The target is a TfoX N-terminal domain-containing protein from Actinomycetes.

Target sequence: MTPEQTVIVQRIRTLLADEPELREVSMFGGRSIMVNGKMVVSVRKSGTLLVRVNTDQLEEYLERPEATKALMGSGREMAPGWIEIAADALSEGGPLSFWVGAAMDYNRFVARGKP

Starting minibinder sequence: HESYEELFFERFEEFVEEFLQFYEKSGGSKKEAFEKYEKIVRKRFKGVDEKALDEFLSALKEMVQ

A model of the two together, with the target as the first chain:
């Protein structure tokens, strides 16, 4: 990881410090953070942030200037609700906390729905 | 040193791309396509670290489902 990616990952660890079962794995040439066995966010090789959000709110999230529908390098679509957050929006004072919160809303929603 | 866990997860995007191509050609549901793809991957890595493979396939399913 680059120094910039390392700083972003550390900020995410701090935001999620009180969550149970936090786990990190290397994915997408970067770092993915999982809570309750499900991916919350991923810091990609490009320096962008990958988050999965509730699809009911997807249109509202995609109105934000930093957010675009997440695509693979080939242009293929992933599962519904994956959003890519521009790297330049991840600086201090930017919306990192907002997007981590949105991803945790999804994470908690799917955890509540598990049998 | 390298492990199969590191191999699978460091190349995770390549496997997502491969699955999505497989799904496009399958003509079935995404669930059915993933079940078939999972069998192909398990056969490809037969006799390899089963725990790492299980964790990898679970994460892959989450990304595409």
């Amino acid at each position: 990881m680059t120094p910039e990616q390392t700083v972003i990952v550390q900020r995410i660890r701090t935001l999620l410090a009180d969550e149970p079962e936090l786990r990190e794995v290397s994915m997408f040439g970067g770092r993915s953070i999982m809570v309750n066995g499900k991916m919350v966010v991923s810091v990609r090789k490009s320096g962008t942030l990958l988050v999965r959000v509730n699809t009911d709110q997807l249109e509202e999230y995609l109105e934000r200037p930093e957010a675009t529908k997440a695509l693979m390098g080939s242009g293929r679509e992933m599962a519904p609700g994956w959003i890519e957050i521009a790297a330049d929006a991840l600086s201090e004072g930017g919306p990192l906390s907002f997007w981590v919160g949105a991803a945790m809303d999804y994470n908690r929603f799917v955890a509540r729905g598990k049998p | 040193h390298e492990s199969y866990e590191e191999l699978f997860f460091e190349r995770f995007e390549e496997f997502v791309e491969e699955f999505l191509q497989f799904y496009e050609k399958s003509g079935g549901s995404k669930k059915e396509a993933f079940e078939k793809y999972e069998k192909i991957v398990r056969k490809r890595f037969k006799g390899v670290d089963e725990k790492a493979l299980d964790e990898f396939l679970s994460a892959l399913k989450e990304m595409v489902q």

All structures and binding changes here are a model's predictions, not measurements.

What happens when the binder takes E5D, F12V and M63Y? Its Glu5 forms a salt bridge with target Arg23, Phe12 rests on target Met27 and Phe28, and Met63 nestles among target Phe28, Met39, Met78 and Trp82. The mutant is predicted to weaken binding and has no reliable placement. Shrinking one hydrophobic side chain while enlarging another may spoil the fit.

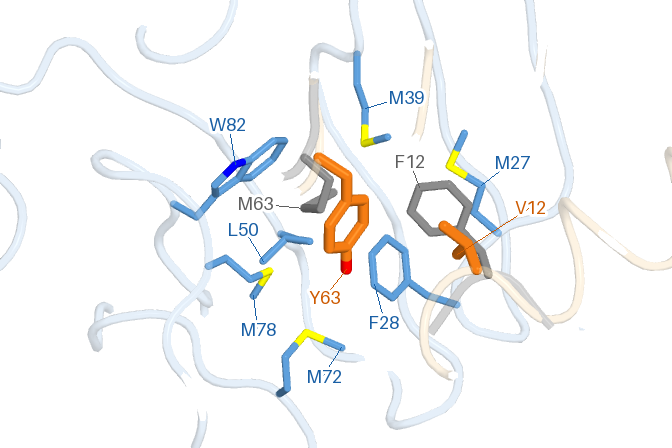
M63Y and F12V near target Met27, Phe28 and Trp82, with old side chains gray, new ones orange and target residues blue. In every panel, a dashed line is a polar contact in that particular model; the text follows the consensus of the predictions, so the two can differ.

How does the starting design respond to F9H and E17L? In helix 1, Phe9 touches target Met27, while Glu17 hydrogen-bonds to target Gly73 and Ser74 and pairs with Arg76. Expected affinity stays about the same, so neither mutation is kept. The binder sits differently, with His9 hydrogen-bonding to target Ser32 and Ser42 and Leu17 finding no lasting partner, so gains may offset losses.

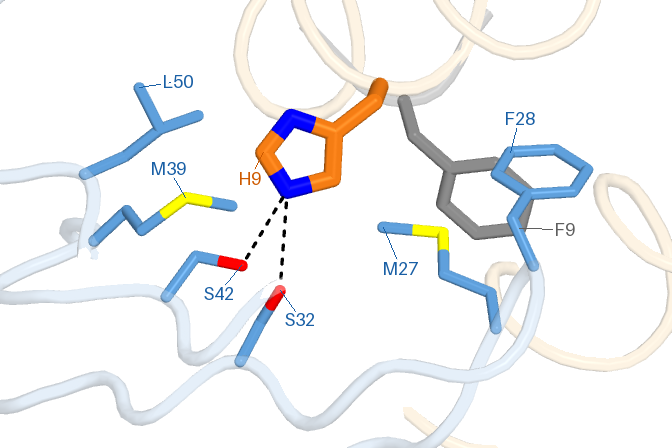
F9H among target Met27, Phe28, Ser32 and Ser42.

What about E13A, Q21F and A59L? Binder Glu13 pairs with target Arg44 and lies against Phe28 and Met72; binder Gln21 meets target Arg76, and Ala59 grazes target Met27. This set is expected to reduce affinity. No dependable complex emerges, though losing the salt bridge could contribute.

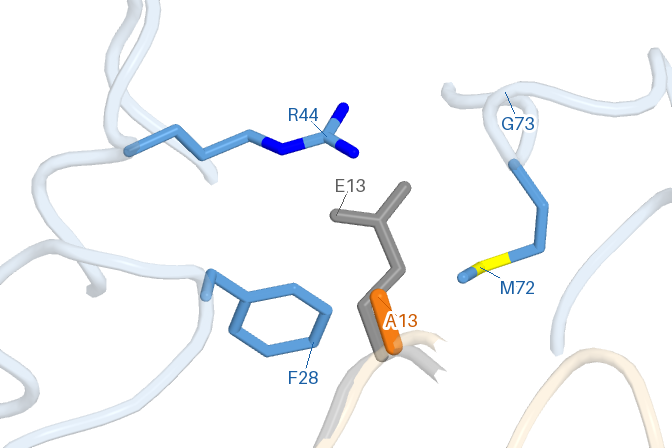
E13A beside target Phe28, Arg44 and Met72.

How would F9M, E13I and E17V fare? These helix 1 positions contact target Met27, Arg44 and Ser74, respectively, among others. Binding is predicted to weaken, and the binder's position becomes uncertain. Removing both glutamates may leave it poorly matched to the target's nearby arginines.

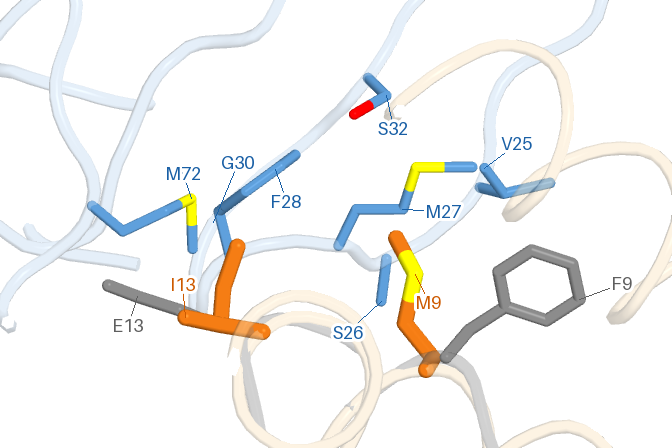
F9M and E13I near target Met27, Phe28 and Met72.

What do A59V and E62F do in helix 3? Binder Ala59 only brushes target Met27, while Glu62 lies against target Lys38 and hydrogen-bonds to the Met39 backbone. The pair is predicted to strengthen binding, and this mutant becomes the current lead. Val59 reaches target Met34, and Phe62 settles against target Lys38, Met39, Trp82, Tyr106 and Val110. Burying more nonpolar surface probably helps, though neither mutation is tested alone.

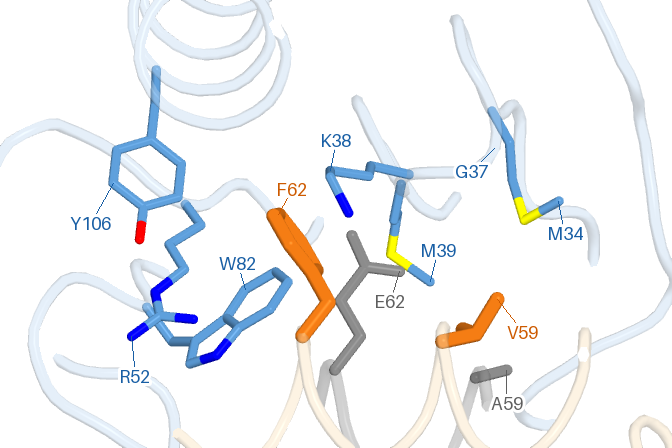
E62F and A59V with target Met34, Lys38, Trp82 and Tyr106.

With Val59 and Phe62 in place, what follows from F9D, E17L and L20W? Binder Phe9 covers target Val25 and Met27, Glu17 bonds with target Ser74 and Arg76, and Leu20 leans on that arginine. Affinity is expected to fall. The binder finds no clear position, perhaps because nonpolar packing and polar bonds are given up together.

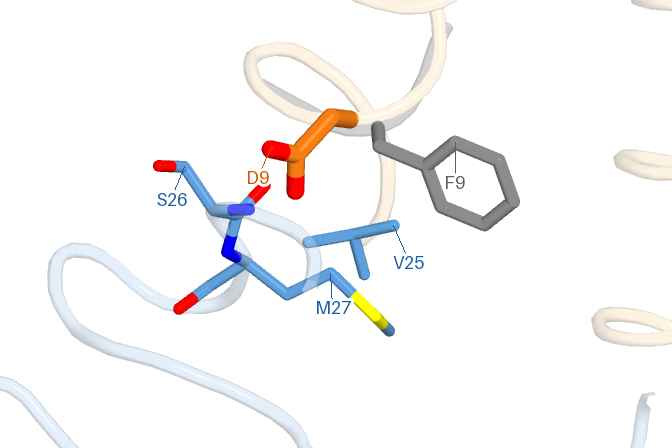
F9D beside target Val25, Ser26 and Met27.

What if tyrosines enter through F12Y, L20Y and Q65Y? Binder Phe12 touches target Met27 and Phe28, Leu20 meets target Arg76, and the Gln65 backbone hydrogen-bonds to target Arg52. The mutant is predicted to weaken binding greatly. Burying a hydroxyl at position 12 could be costly, but there is no trustworthy structure to confirm it.

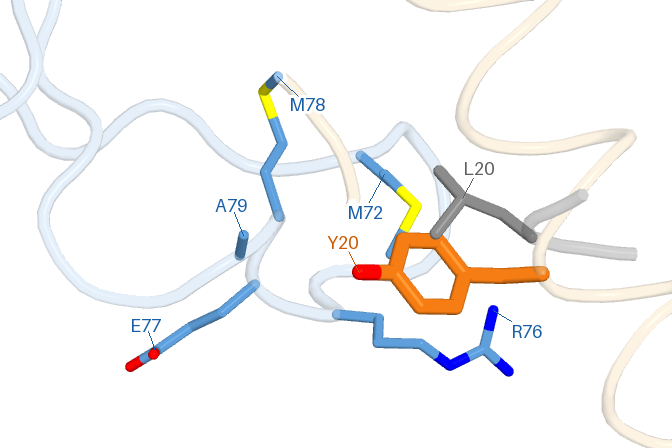
L20Y near target Met72, Arg76 and Met78.

How do F9D and L20W behave when binder Glu17 stays? They replace the side chains lying on target Val25 and Met27 and on target Arg76. Together they are expected to reduce affinity. Asp9 hydrogen-bonds to the target backbone at Phe28 and Gly29, and Trp20 keeps the arginine contact. Losses elsewhere, including binder Glu5's salt bridge and Val16's packing against target Met78, may outweigh the new bonds.

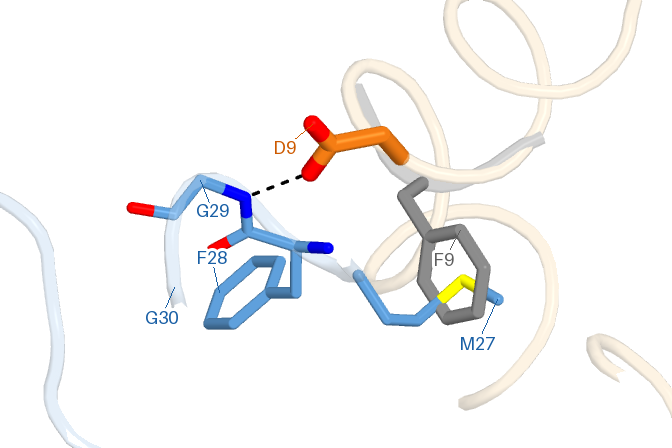
F9D alongside target Met27, Phe28, Gly29 and Gly30.

What comes of adding positive charge with E17K and Q21R? Binder Glu17 pairs with target Arg76, which binder Gln21 only skims. Predicted binding weakens sharply, with no settled arrangement. Repulsion from the arginine is a plausible cause.

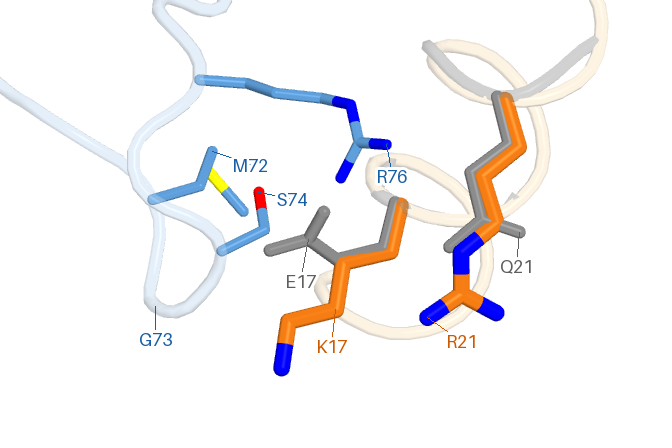
E17K and Q21R near target Ser74 and Arg76.

Where do E5Q, E10S and M63W take the design? Binder Glu5 pairs with target Arg23, Glu10 lightly touches target Ser26, and Met63 fills the hydrophobic patch by target Trp82. A large drop in affinity is expected. The new contacts are unknown, but rigid tryptophan may not fit where flexible methionine does.

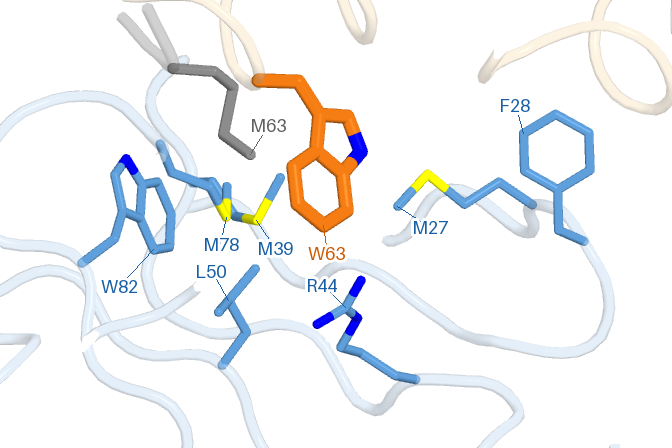
M63W among target Phe28, Met39, Met78 and Trp82.

What is the effect of E17S, V59P and F62W? Binder Glu17 bonds with target Ser74 and Arg76, Val59 touches target Met34, and Phe62 sits by target Trp82 and Tyr106. These mutations are predicted to weaken binding, leaving the complex ill defined. Proline lacks the backbone hydrogen that a helix uses for bonding, so distortion of helix 3 is one suspect.

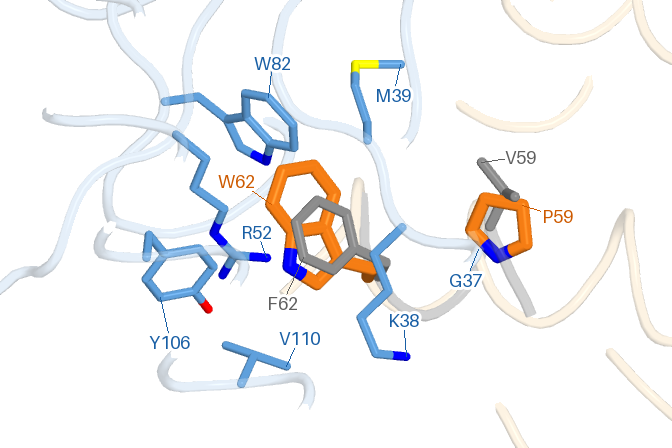
F62W and V59P with target Lys38, Met39, Trp82 and Tyr106.

How about F9Y with V64M? Binder Phe9 lies on target Val25 and Met27, while Val64 hardly reaches target Met78 and Ala79. The mutant is expected to reduce affinity substantially. It cannot be placed reliably, so contacts do not explain why such modest changes cost so much.

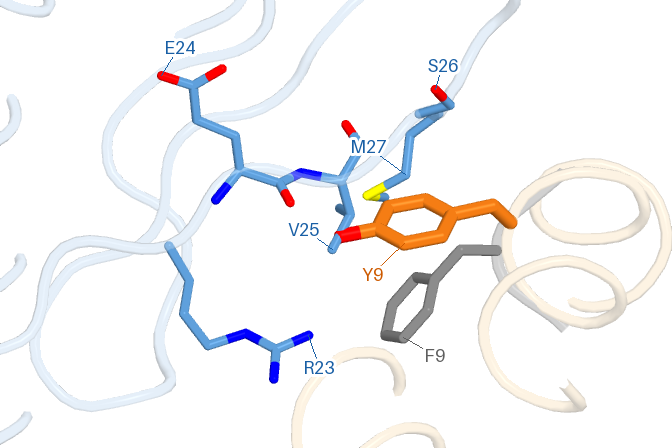
F9Y near target Arg23, Val25 and Met27.

What happens with the aromatic pair E13Y and V64F? In the current lead, Glu13 rests against target Phe28 and Met72, and Val64 sits at the edge of target Met78 and Ala79. Binding is predicted to weaken markedly. The rings might crowd the interface, although no convincing arrangement is available to check.

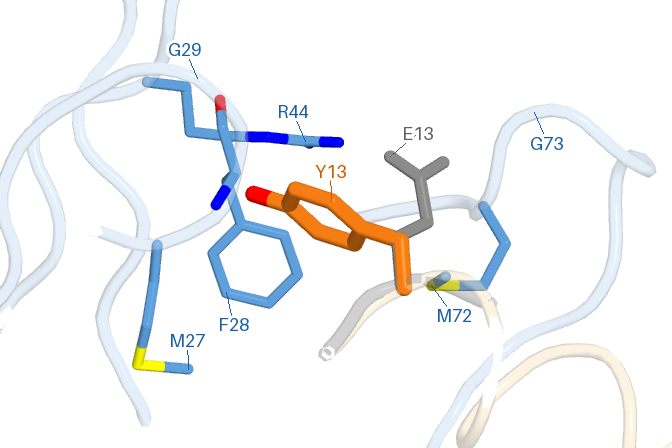
E13Y beside target Phe28, Arg44 and Met72.

What changes with F12M and M63V? Binder Phe12 and Met63 both touch target Phe28, from different helices, and Met63 also reaches target Met39, Met78 and Trp82. Expected affinity falls steeply, and the binding mode is unresolved. Short, branched valine may underfill the patch, while position 12 loses its aromatic face.

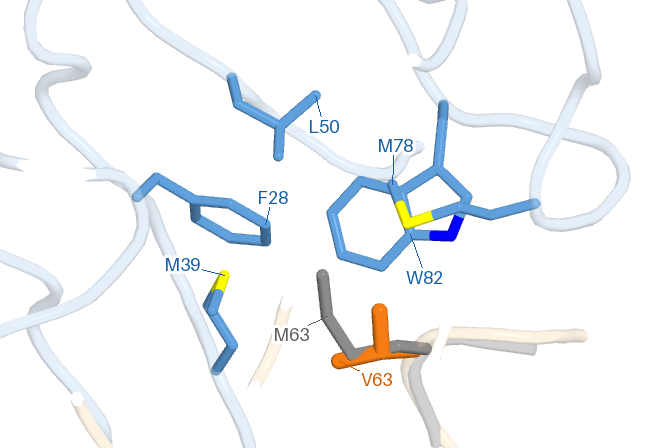
M63V among target Phe28, Met39, Met78 and Trp82.

How does the binder fare with E5R, F9W and Q65R? Its Glu5 pairs with target Arg23, Phe9 covers target Val25 and Met27, and the Gln65 backbone bonds to target Arg52. The combination is predicted to weaken binding severely. With no firm placement, extra bulk and positive charge near target arginines remain only possible reasons.

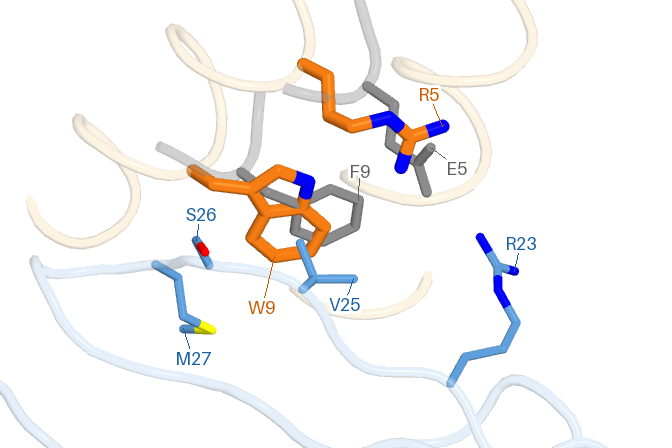
F9W and E5R near target Arg23, Val25 and Met27.

What would E13V, F62Y and V64M do? Binder Glu13 touches target Phe28 and Met72, Phe62 extends to target Tyr106 and Val110, and Val64 brushes target Met78. They are expected to reduce affinity greatly, and no clear complex forms. Valine's poor fit to helices or tyrosine's added hydroxyl could contribute.

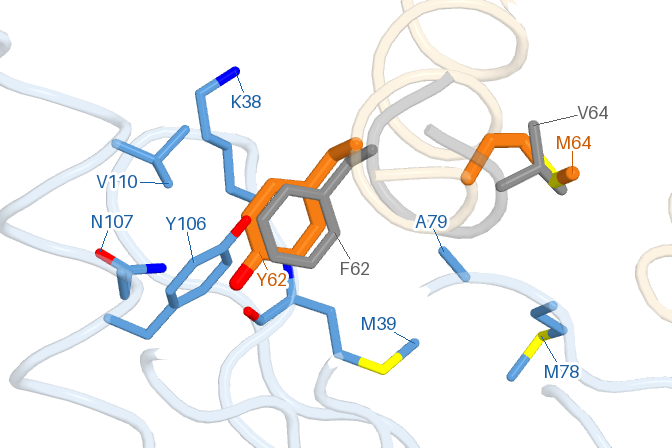
F62Y and V64M with target Lys38, Met78, Tyr106 and Val110.

What of E5K and E55D, at binder glutamates that both pair with target Arg23? Predicted binding is essentially unchanged, and the current lead stays. Asp55 preserves its salt bridge, while Lys5 puts a like charge near the arginine. The bridge from position 5 therefore seems dispensable here.

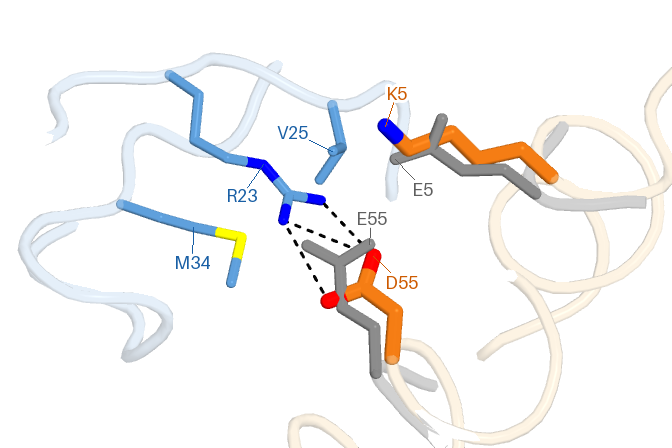
E5K and E55D around target Arg23, Val25 and Met34.

What results from combining F9D, L20W and F62D? Binder Phe9 lies on target Val25 and Met27, Leu20 on target Arg76, and Phe62 among target Lys38, Met39, Trp82, Tyr106 and Val110. This mutant is predicted to strengthen binding greatly and becomes the current lead.

The binder shifts. Its Asp62 forms a salt bridge with target Arg52, Asp9 pairs with target Lys45 and hydrogen-bonds to the Gly29 and Gly30 backbone, and Trp20 stays on target Arg76. Since F9D and L20W without F62D weaken predicted binding, F62D makes the difference in this background, perhaps by favoring a position where both aspartates find positive partners.

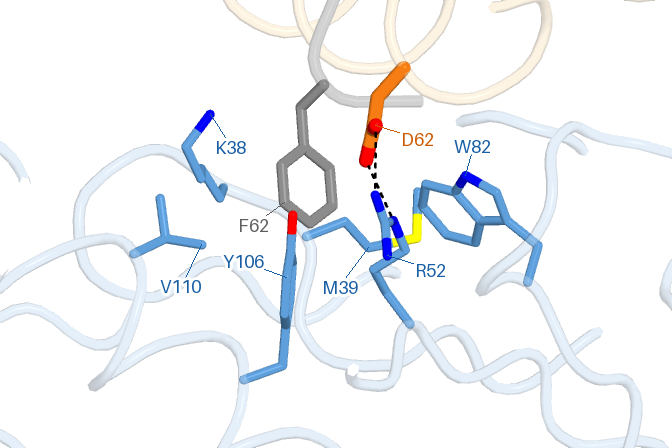
F62D beside target Lys38, Arg52 and Trp82.

What do Y4L, E55V and V64I do to this design? Binder Tyr4 touches target Val25, Glu55 pairs with target Arg23 and lies on Met27 and Met34, and Val64 meets target Met72. The set is expected to enhance affinity and is kept. Leu4 has no consistent partner, Val55 rests on target Met27, and Ile64 retains target Met72. Binder Glu5 now lies against target Val25 and Met27 and hydrogen-bonds to the Ser26 backbone. That repacking may help, but other contacts are lost, and no single mutation can take the credit.

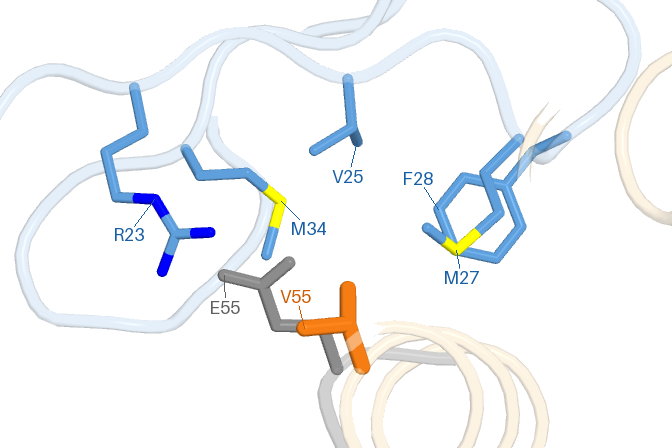
E55V near target Arg23, Met27 and Met34.

That mutant is the best design overall, carrying Y4L, F9D, L20W, E55V, A59V, E62D and V64I. Its interface is modelled with confidence, and its predicted binding is far stronger than the starting design's.

Final sequence: HESLEELFDERFEEFVEEFWQFYEKSGGSKKEAFEKYEKIVRKRFKGVDEKALDVFLSVLKDMIQ

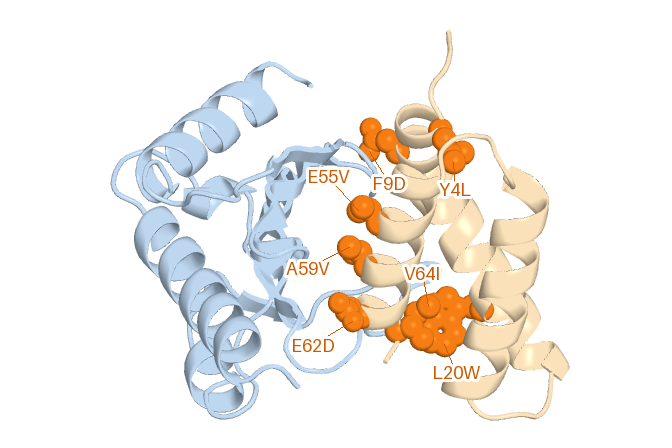
The whole final complex, with the target pale blue, the binder pale orange and side chains that differ from the start as orange spheres.

The predictions favor a hydrophobic center built from helices 1 and 3. Binder Phe8, Phe12, Val55, Phe56 and Val59 cover target Met27 and Phe28, while flexible Met63 fits among target Met39, Met72, Met78 and Trp82. Every mutant replacing binder Phe12, Glu13 or Met63 has weaker predicted binding, though always alongside other mutations.

Around that center, they favor acidic side chains facing the target's basic residues and loops. Binder Asp9 pairs with target Lys45, Glu24 with target Arg76, and Asp62 with target Lys38 in the final design. Binder Glu13 and Glu17 hydrogen-bond to target Gly73 and Ser74, and Trp20 lies along target Arg76. These preferences depend on context: position 62 works as phenylalanine in one arrangement and aspartate in another, and Asp9 and Trp20 are favored only in the company of Asp62.

The same predictions suggest avoiding positive charge at binder positions 17 and 21, larger rings at 9 or 62, aromatic or short replacements for Met63, and proline within helix 3.